Designing a minibinder against a LexA family regulator

The target is a LexA family transcriptional regulator from Gloeobacterales.

Target sequence: MKEREATVVAVSTIAHGQGHAFPLFGARPAAGFPSPADNFLEDEVALDDLVEHPAATFLVRVSGLSMAPTVWDRDLLLVDRALEPKDGDVLVVALGGELVVKRLQLALGCAQLVSDNSAYPAVKLDDGAEAVCWGVAIYAIRPLR

Starting minibinder: LKKRVVIEWLDENGKPIETSEEYLRLFKEAKEEWERKNGPMTDKQLFEFISAYPGSTIYVEDQ

Predicted complex (target, then binder):
């Protein structure tokens, strides 16, 4: 596979209030045998229920492998632009005129942007460097077909 | 050396904003005003608008 930074190549809004709700099924081990009472069927879940800030949350398409195995080529990310970046968050950041996907690592007096694919070097934010965070990725949606 | 990580929100003019709630309000207002003048954004216009609208900035400074 060709090695590329995971970059954002498309952005879309999410629909509100008219999306489909899907059943969420659970099962748990029963002592000896399953029963209907041991299968908790949750209510339906609409995808927009996953979103805290609908007006600031967007779908982005990713190209590249620098965030594998967390984010793969052709994944969609739900990105919330109203969330404050925190240690360990997956961010969309502006670097070199592109929107790239990185993980934020914070320590005492230190910050860096890392790729979850270990073949890619970290970017330290020392010595006057700064990162413009476009948003916090909250979900990855991977096409399996 | 004493250093600290700073994360700050910026408005459309690059000026600091105190809270994420204020950022959300300003972003929503900017998008609505654009659409009031120009009609609903296409996906391409949305990408350009969002890419040009500043988000938060992360940097390290000396204390």
């Amino acid at each position: 596979m060709k090695e590329r930074e995971a970059t954002v190549v498309a952005v879309s809004t999410i629909a509100h209030g008219q999306g489909h709700a899907f059943p969420l099924f659970g099962a748990r081990p029963a002592a000896g045998f399953p029963s209907p009472a041991d299968n908790f069927l949750e209510d339906e879940v609409a995808l927009d229920d996953l979103v805290e800030h609908p007006a600031a949350t967007f779908l982005v398409r990713v190209s590249g492998l620098s965030m594998a195995p967390t984010v793969w080529d052709r994944d969609l990310l739900l990105v919330d632009r109203a969330l404050e970046p925190k240690d360990g968050d997956v961010l969309v950041v502006a670097l070199g005129g592109e929107l790239v996907v990185k993980r934020l690592q914070l320590a005492l007096g230190c910050a860096q942007l890392v790729s979850d694919n270990s073949a890619y070097p970290a970017v330290k934010l020392d010595d006057g460097a700064e990162a413009v965070c476009w948003g916090v990725a909250i979900y990855a949606i991977r096409p399996l077909r | 050396l004493k250093k600290r990580v700073v994360i700050e929100w910026l408005d459309e003019n690059g000026k600091p904003i105190e809270t994420s709630e204020e950022y959300l309000r300003l972003f929503k207002e900017a998008k609505e005003e654009w659409e009031r003048k120009n009609g609903p954004m296409t996906d391409k216009q949305l990408f350009e608008f969002i890419s040009a609208y500043p988000g938060s900035t992360i940097y390290v400074e000396d204390q």

All structures and binding effects described here are computed, not measured.

Trial 1 makes the change S56A in a binder loop, where Ser56 forms a backbone hydrogen bond with the target's Cys133. Predicted binding is unchanged, so the starting design remains the current lead. Alanine keeps the bond and touches the target's Pro85, apparently too small a gain to matter.

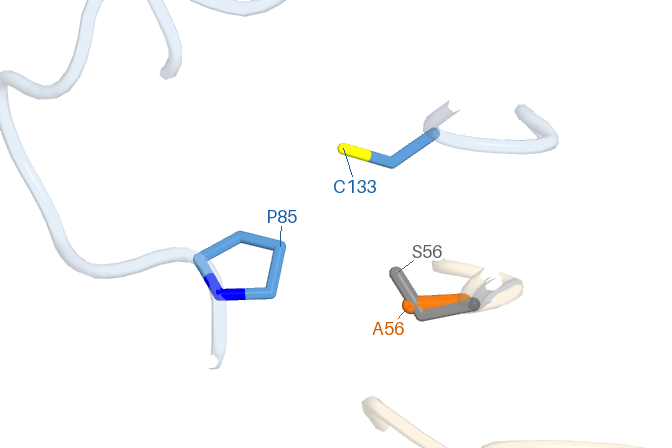
S56A beside target Pro85 and Cys133, with the old side chain gray, the new one orange and target residues blue. Only one of the repeated predictions is pictured each time, with dashes for its possible hydrogen bonds; a bond that most other predictions lack is treated as absent in the text.

Trial 2 tries S56F at the same backbone-bonded serine. Predicted binding is improved, and this becomes the current lead. Phe56 retains the bond and lies against target Pro85, Leu91, Cys133, Gly135 and Val136. The ring probably covers a nonpolar patch that serine and alanine are too short to fill.

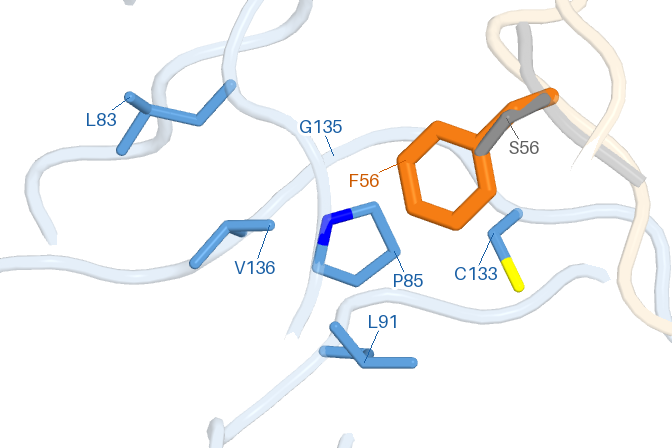
S56F with target Pro85, Leu91, Cys133 and Val136.

Trial 3 combines L46W+S51F+F56M. In the binder's second helix, Leu46 touches target Val11, Ser12, Thr13 and Phe58, while Ser51 grazes Leu99 and Trp134; Phe56 covers the patch just described. The variant underperforms in silico and is dropped. Phe51 reaches the target's Leu99, but Trp46 keeps only Thr13, and Met56 loses Leu91, Gly135 and Val136. Either loss of nonpolar contact could contribute.

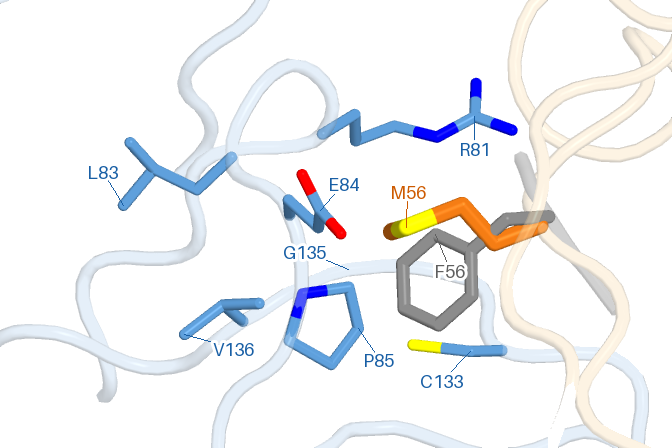
F56M with target Glu84, Pro85, Cys133 and Val136.

Trial 4 tests S20N+F27Y+I58R. In the first helix, Ser20 brushes target Ala82, and Phe27 rests on target Phe58 and Arg81. Ile58, on the binder's second strand, meets target Leu104, Leu125 and Cys133 and bonds to the Ala131 backbone. The set is computed to be strongly unfavorable and is discarded. No reliable complex emerges, so new contacts are unknown. Burying a charged arginine among leucines is a plausible cause, though it is not tested alone.

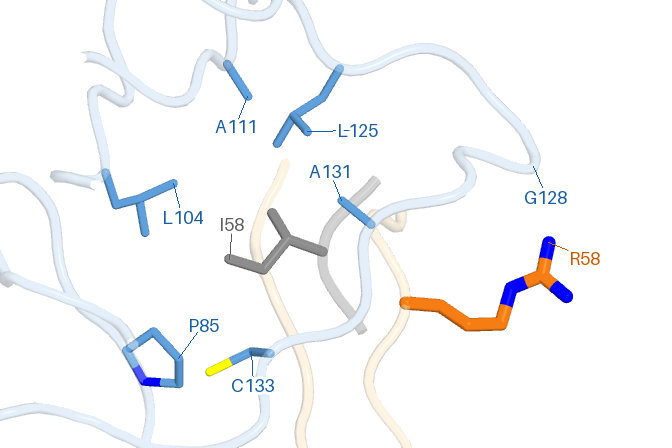
I58R with target Pro85, Leu104, Leu125 and Ala131.

Trial 5 introduces V5Y+K28W+P54M. Val5, on the first strand, contacts target Leu106, Cys110 and Ala111; helical Lys28 touches Ala55, and Pro54 in the loop skims Arg81, Val132 and Cys133. Predicted binding is sharply reduced, and the current lead stands. The binder's placement is uncertain, leaving no contacts to explain the result, although added bulk or a looser loop might be responsible.

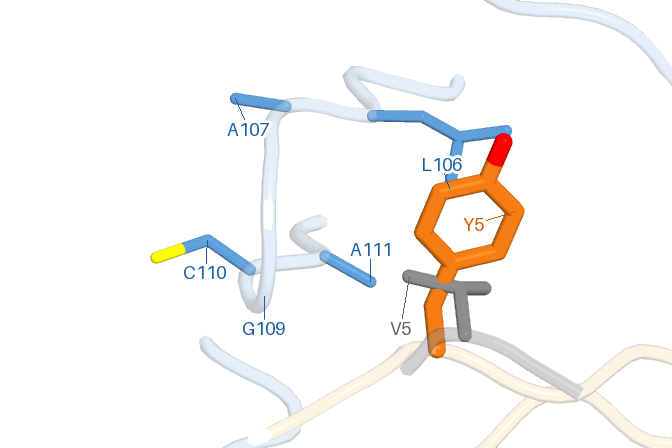
V5Y with target Leu106, Gly109, Cys110 and Ala111.

Trial 6 pairs K3R+Y59R, one change on each strand. Lys3 touches target Gly109, and Tyr59 touches target Glu130. The pair is predicted to be harmless but no help, and is not kept. Both contacts persist, and Arg3 adds a salt bridge to the target's Asp127. Such bridges may earn little where water competes for the charges.

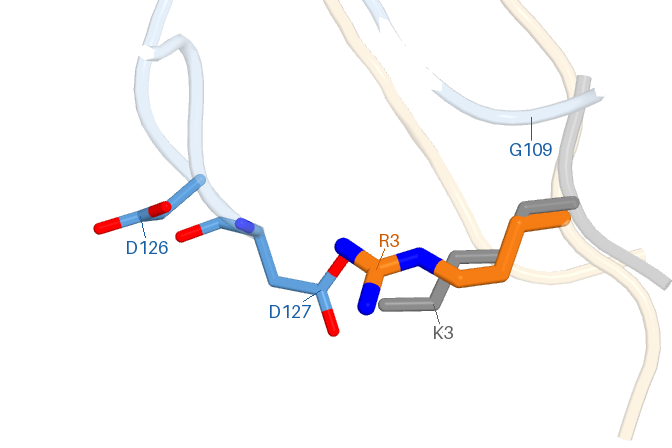
K3R with target Gly109, Asp126 and Asp127.

Trial 7 makes S20A+L24D+Y53F. Ser20 lies just within reach of target Ala82, Leu24 in the same helix contacts Ala56 and Ala82, and the Tyr53 backbone bonds to Arg81. The variant outperforms the current lead by a wide margin in silico and replaces it. Ala20 now meets target His53, Asp24 meets Ala55, and Phe53 keeps the backbone bond. Binder Tyr23 also gains target Ala56, and Ser51 hydrogen-bonds to Trp134. The first helix may be seated better, but no single change can take the credit.

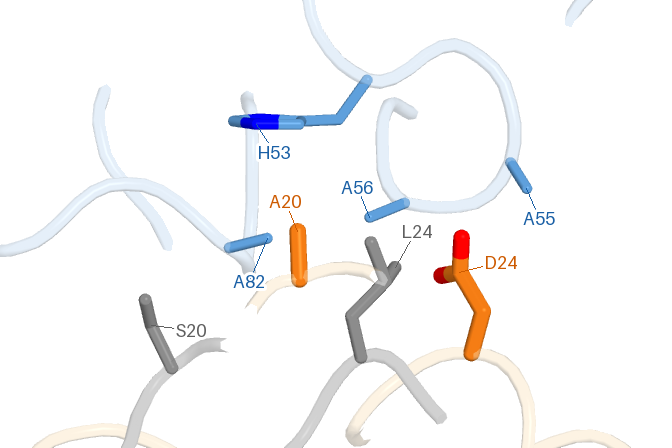
L24D and S20A with target His53, Ala55, Ala56 and Ala82.

Trial 8 tests A20T+I58D+D62Y. Ala20 touches target His53, Ile58 sits among Pro85, Leu104 and Leu125, and Asp62 on the second strand lies near the like-charged Asp127. These changes are predicted to destabilize the complex severely and are dropped. The binder finds no dependable position. As in trial 4, a charge in the nonpolar pocket is a suspect, and the branched threonine may also crowd the helix.

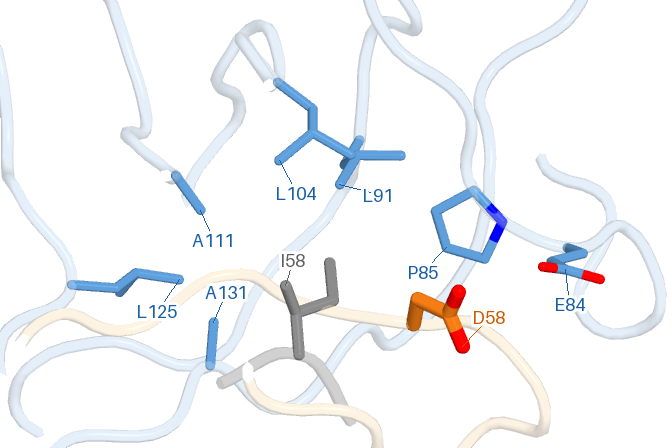
I58D, with the variant laid onto the earlier design's pose, near target Pro85, Leu104 and Leu125.

Trial 9 combines W9R+Y59H. Trp9, in a loop, rests against target Ala82, and Tyr59 against Glu130. The pair is computed to be favorable and enters the current lead. Arg9 hydrogen-bonds to the backbone of target Arg81 and Ala82, while binder Ala20 and Tyr23 gain contact with Ala82. His59 still touches Glu130. Arginine suits exposed backbone carbonyls, which may explain the gain, though the histidine could share in it.

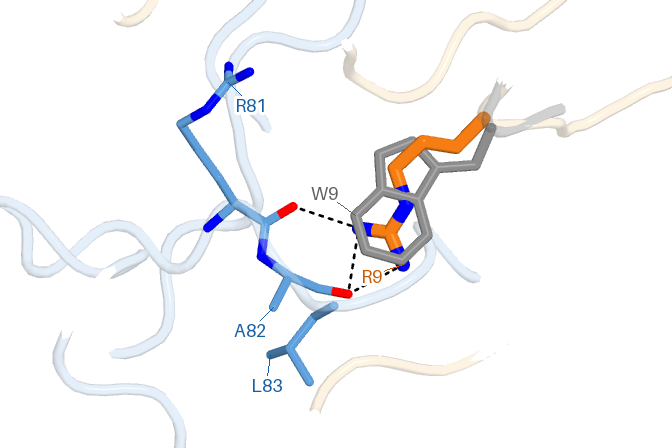
W9R with target Arg81, Ala82 and Leu83.

Trial 10 tries A20L+D43W+I50D. Ala20 lies against target His53 and Ala82. In the second helix, Asp43 grazes target Val11, and Ile50 contacts Phe58, Arg81 and Trp134. Predicted binding is greatly reduced, so none is kept. Trp43 rests on Val11, and Asp50 forms a salt bridge with Arg81 but loses Trp134. Leu20 keeps its neighbors, yet binder Asp24 loses target His53 and Ala55, including a hydrogen bond to the Ala55 backbone. Both a displaced helix and a charge beside aromatic rings could be costly.

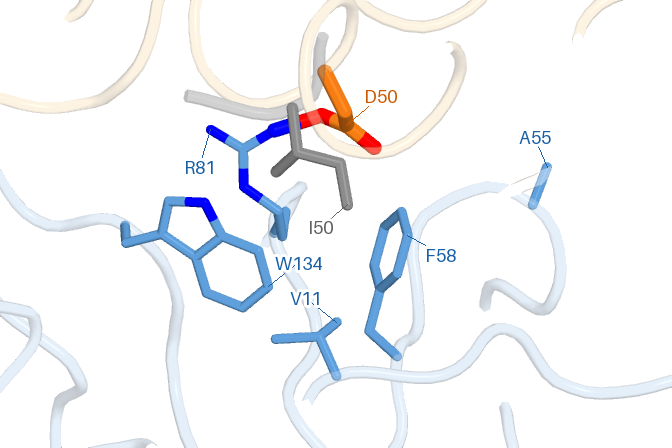
I50D with target Phe58, Arg81 and Trp134.

Trial 11 makes A20P+I50V+I58P. Ala20 and Ile50 have the same partners as before, and Ile58 fills its pocket while bonding to target Ala131. The set is predicted to be very harmful and is discarded. Pro20 and Val50 retain their contacts, but Pro58 only skims target Leu125, Ala129 and Ala131, and the backbone bond disappears. Proline has no amide hydrogen to donate, so it probably disrupts the strand pairing.

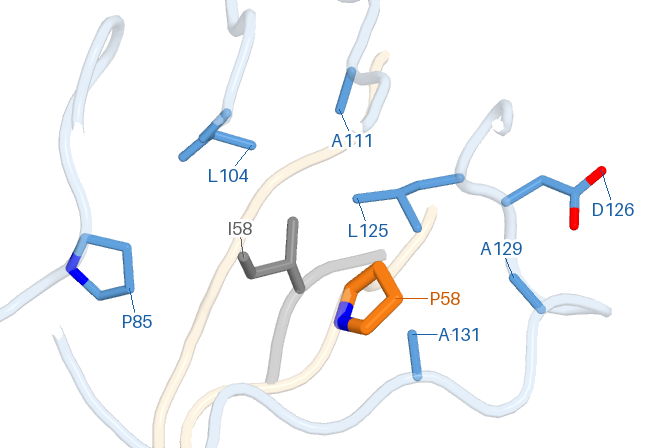
I58P with target Leu104, Leu125, Ala129 and Ala131.

Trial 12 tests A20K alone, at the alanine facing target His53 and Ala82. It underperforms badly in silico, and alanine stays. Lys20 keeps both contacts and adds a salt bridge to target Glu52, but binder Asp24 again loses His53 and Ala55. Since the same loss accompanies leucine in trial 10, a long side chain here likely pries the helix away from the target.

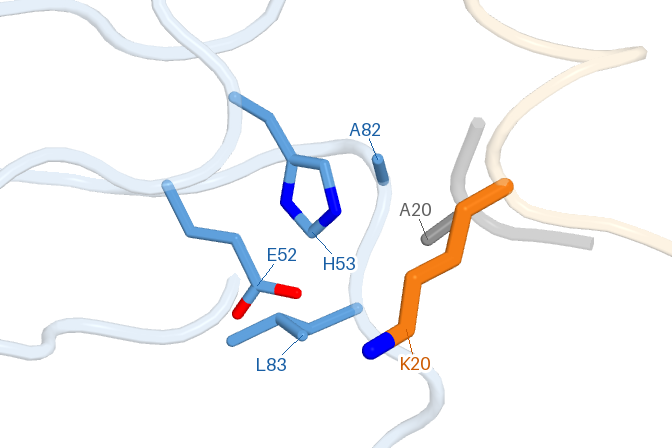
A20K with target Glu52, His53 and Ala82.

Trial 13 introduces K3N+F27M+I58F. Lys3 touches target Gly109, Phe27 rests on target Ala55 and Phe58, and Ile58 occupies its pocket. The combination is computed to be unfavorable and is not kept. Asn3 only brushes Gly109, while Met27 adds target Ala56. The binder's new Phe58 keeps the pocket contacts and reaches Cys133, but loses the backbone bond to Ala131. The ring may wedge the strands apart.

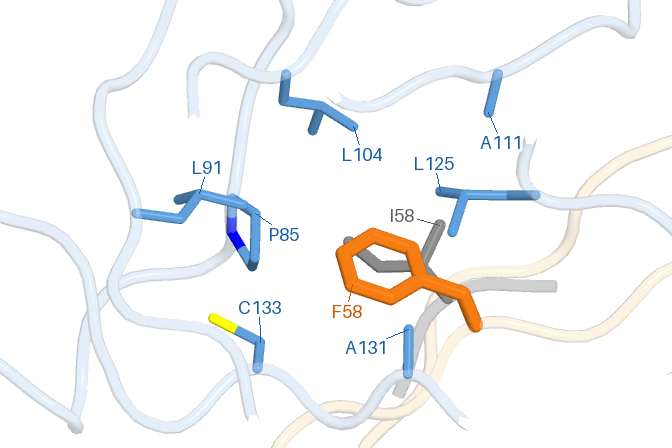
I58F with target Pro85, Leu104, Leu125, Ala131 and Cys133.

Trial 14 combines E21N+F27Y+I58Y. Glu21, in the first helix, lightly touches target His53; Phe27 and Ile58 sit as before. Predicted binding is markedly reduced, and the current lead holds. Asn21 and Tyr27 preserve the old contacts, but Tyr58 loses target Pro85 and the Ala131 bond, and binder Thr57 and His59 leave Glu130. Again, a ring seems too bulky for close strand pairing.

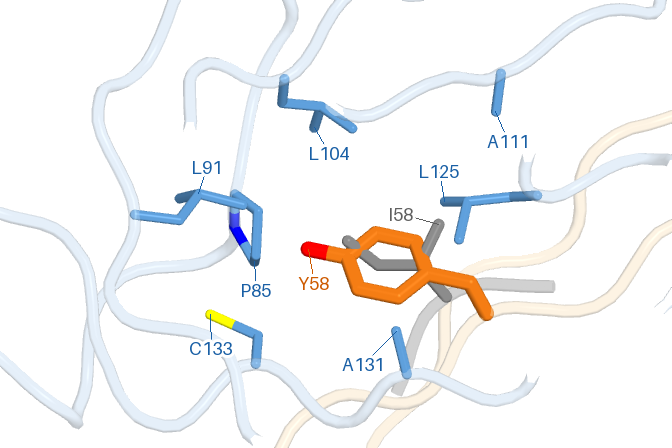
I58Y with target Pro85, Leu104, Leu125 and Ala131.

Trial 15 makes T19S+G55S+H59R. Thr19, in a loop, has no lasting target contact; Gly55, in another, grazes target Arg81 and Cys133; His59 touches Glu130. The set is predicted to stabilize the complex and becomes the current lead. Ser55 hydrogen-bonds to Arg81, Arg59 stays against the oppositely charged Glu130, and Ser19 remains uninvolved. The new bond is a plausible reason, but the changes are not separated.

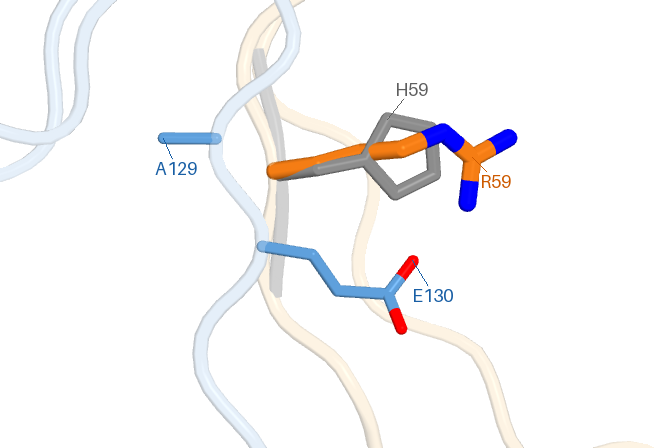
H59R with target Ala129 and Glu130.

Trial 16 tries R4Q+E21D+L46V. Arg4, on the first strand, skims target Gly109, Glu21 skims His53, and Leu46 touches Thr13. Predicted binding is essentially unchanged, so the current lead is retained. Gln4 and Val46 keep those contacts. Asp21 hydrogen-bonds to His53 but approaches the target's negative Glu52, and these effects may cancel.

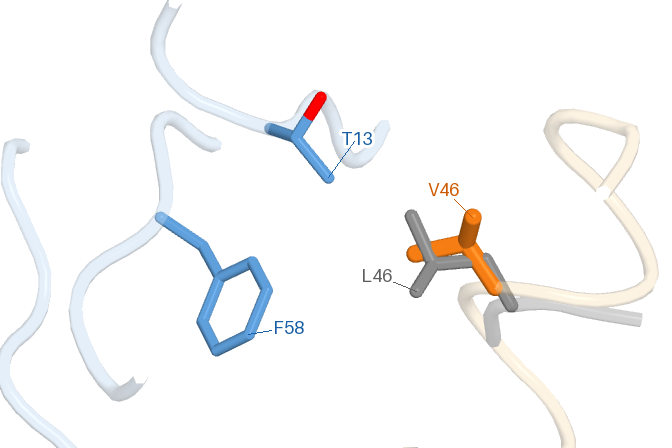
L46V with target Thr13 and Phe58.

The best design overall comes from trial 15 and far outperforms the start in silico, with a confidently predicted interface. Relative to the start, it carries W9R+T19S+S20A+L24D+Y53F+G55S+S56F+Y59R.

Final sequence: LKKRVVIERLDENGKPIESAEEYDRLFKEAKEEWERKNGPMTDKQLFEFISAFPSFTIRVEDQ

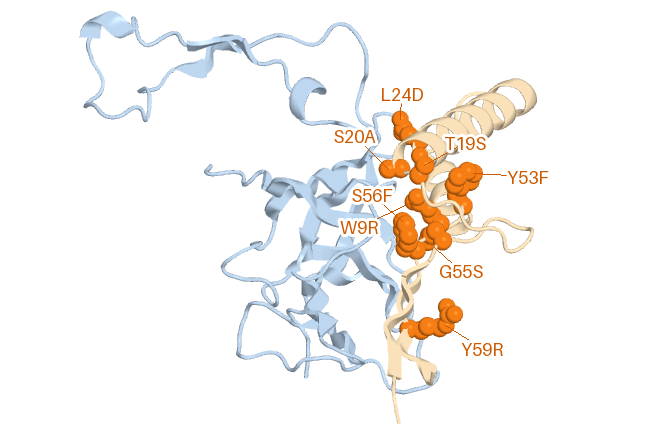
The final complex, with the target pale blue, the binder pale orange and side chains that differ from the start as orange spheres.

The predictions favor a binder whose backbone pairs with target Ala131 and Cys133, with a large nonpolar side chain such as phenylalanine at position 56, over target Pro85. At binder position 58 they favor isoleucine, against target Leu104 and Leu125. Every variant placing a charge, an aromatic ring or proline there does worse, though always alongside other changes.

They also favor a small residue at binder position 20, which appears to let Asp24 reach the backbone of target Ala55 and Ala56. Nonpolar Phe27 and Ile50 cover the target's Phe58, with Ile50 also on Trp134. Around target Arg81 and Ala82, the favored design offers hydrogen bonds from Arg9, Tyr23 and Ser55. The predictions argue against bulk at position 20, charge on the nonpolar patches, and salt bridges gained at the expense of close fit.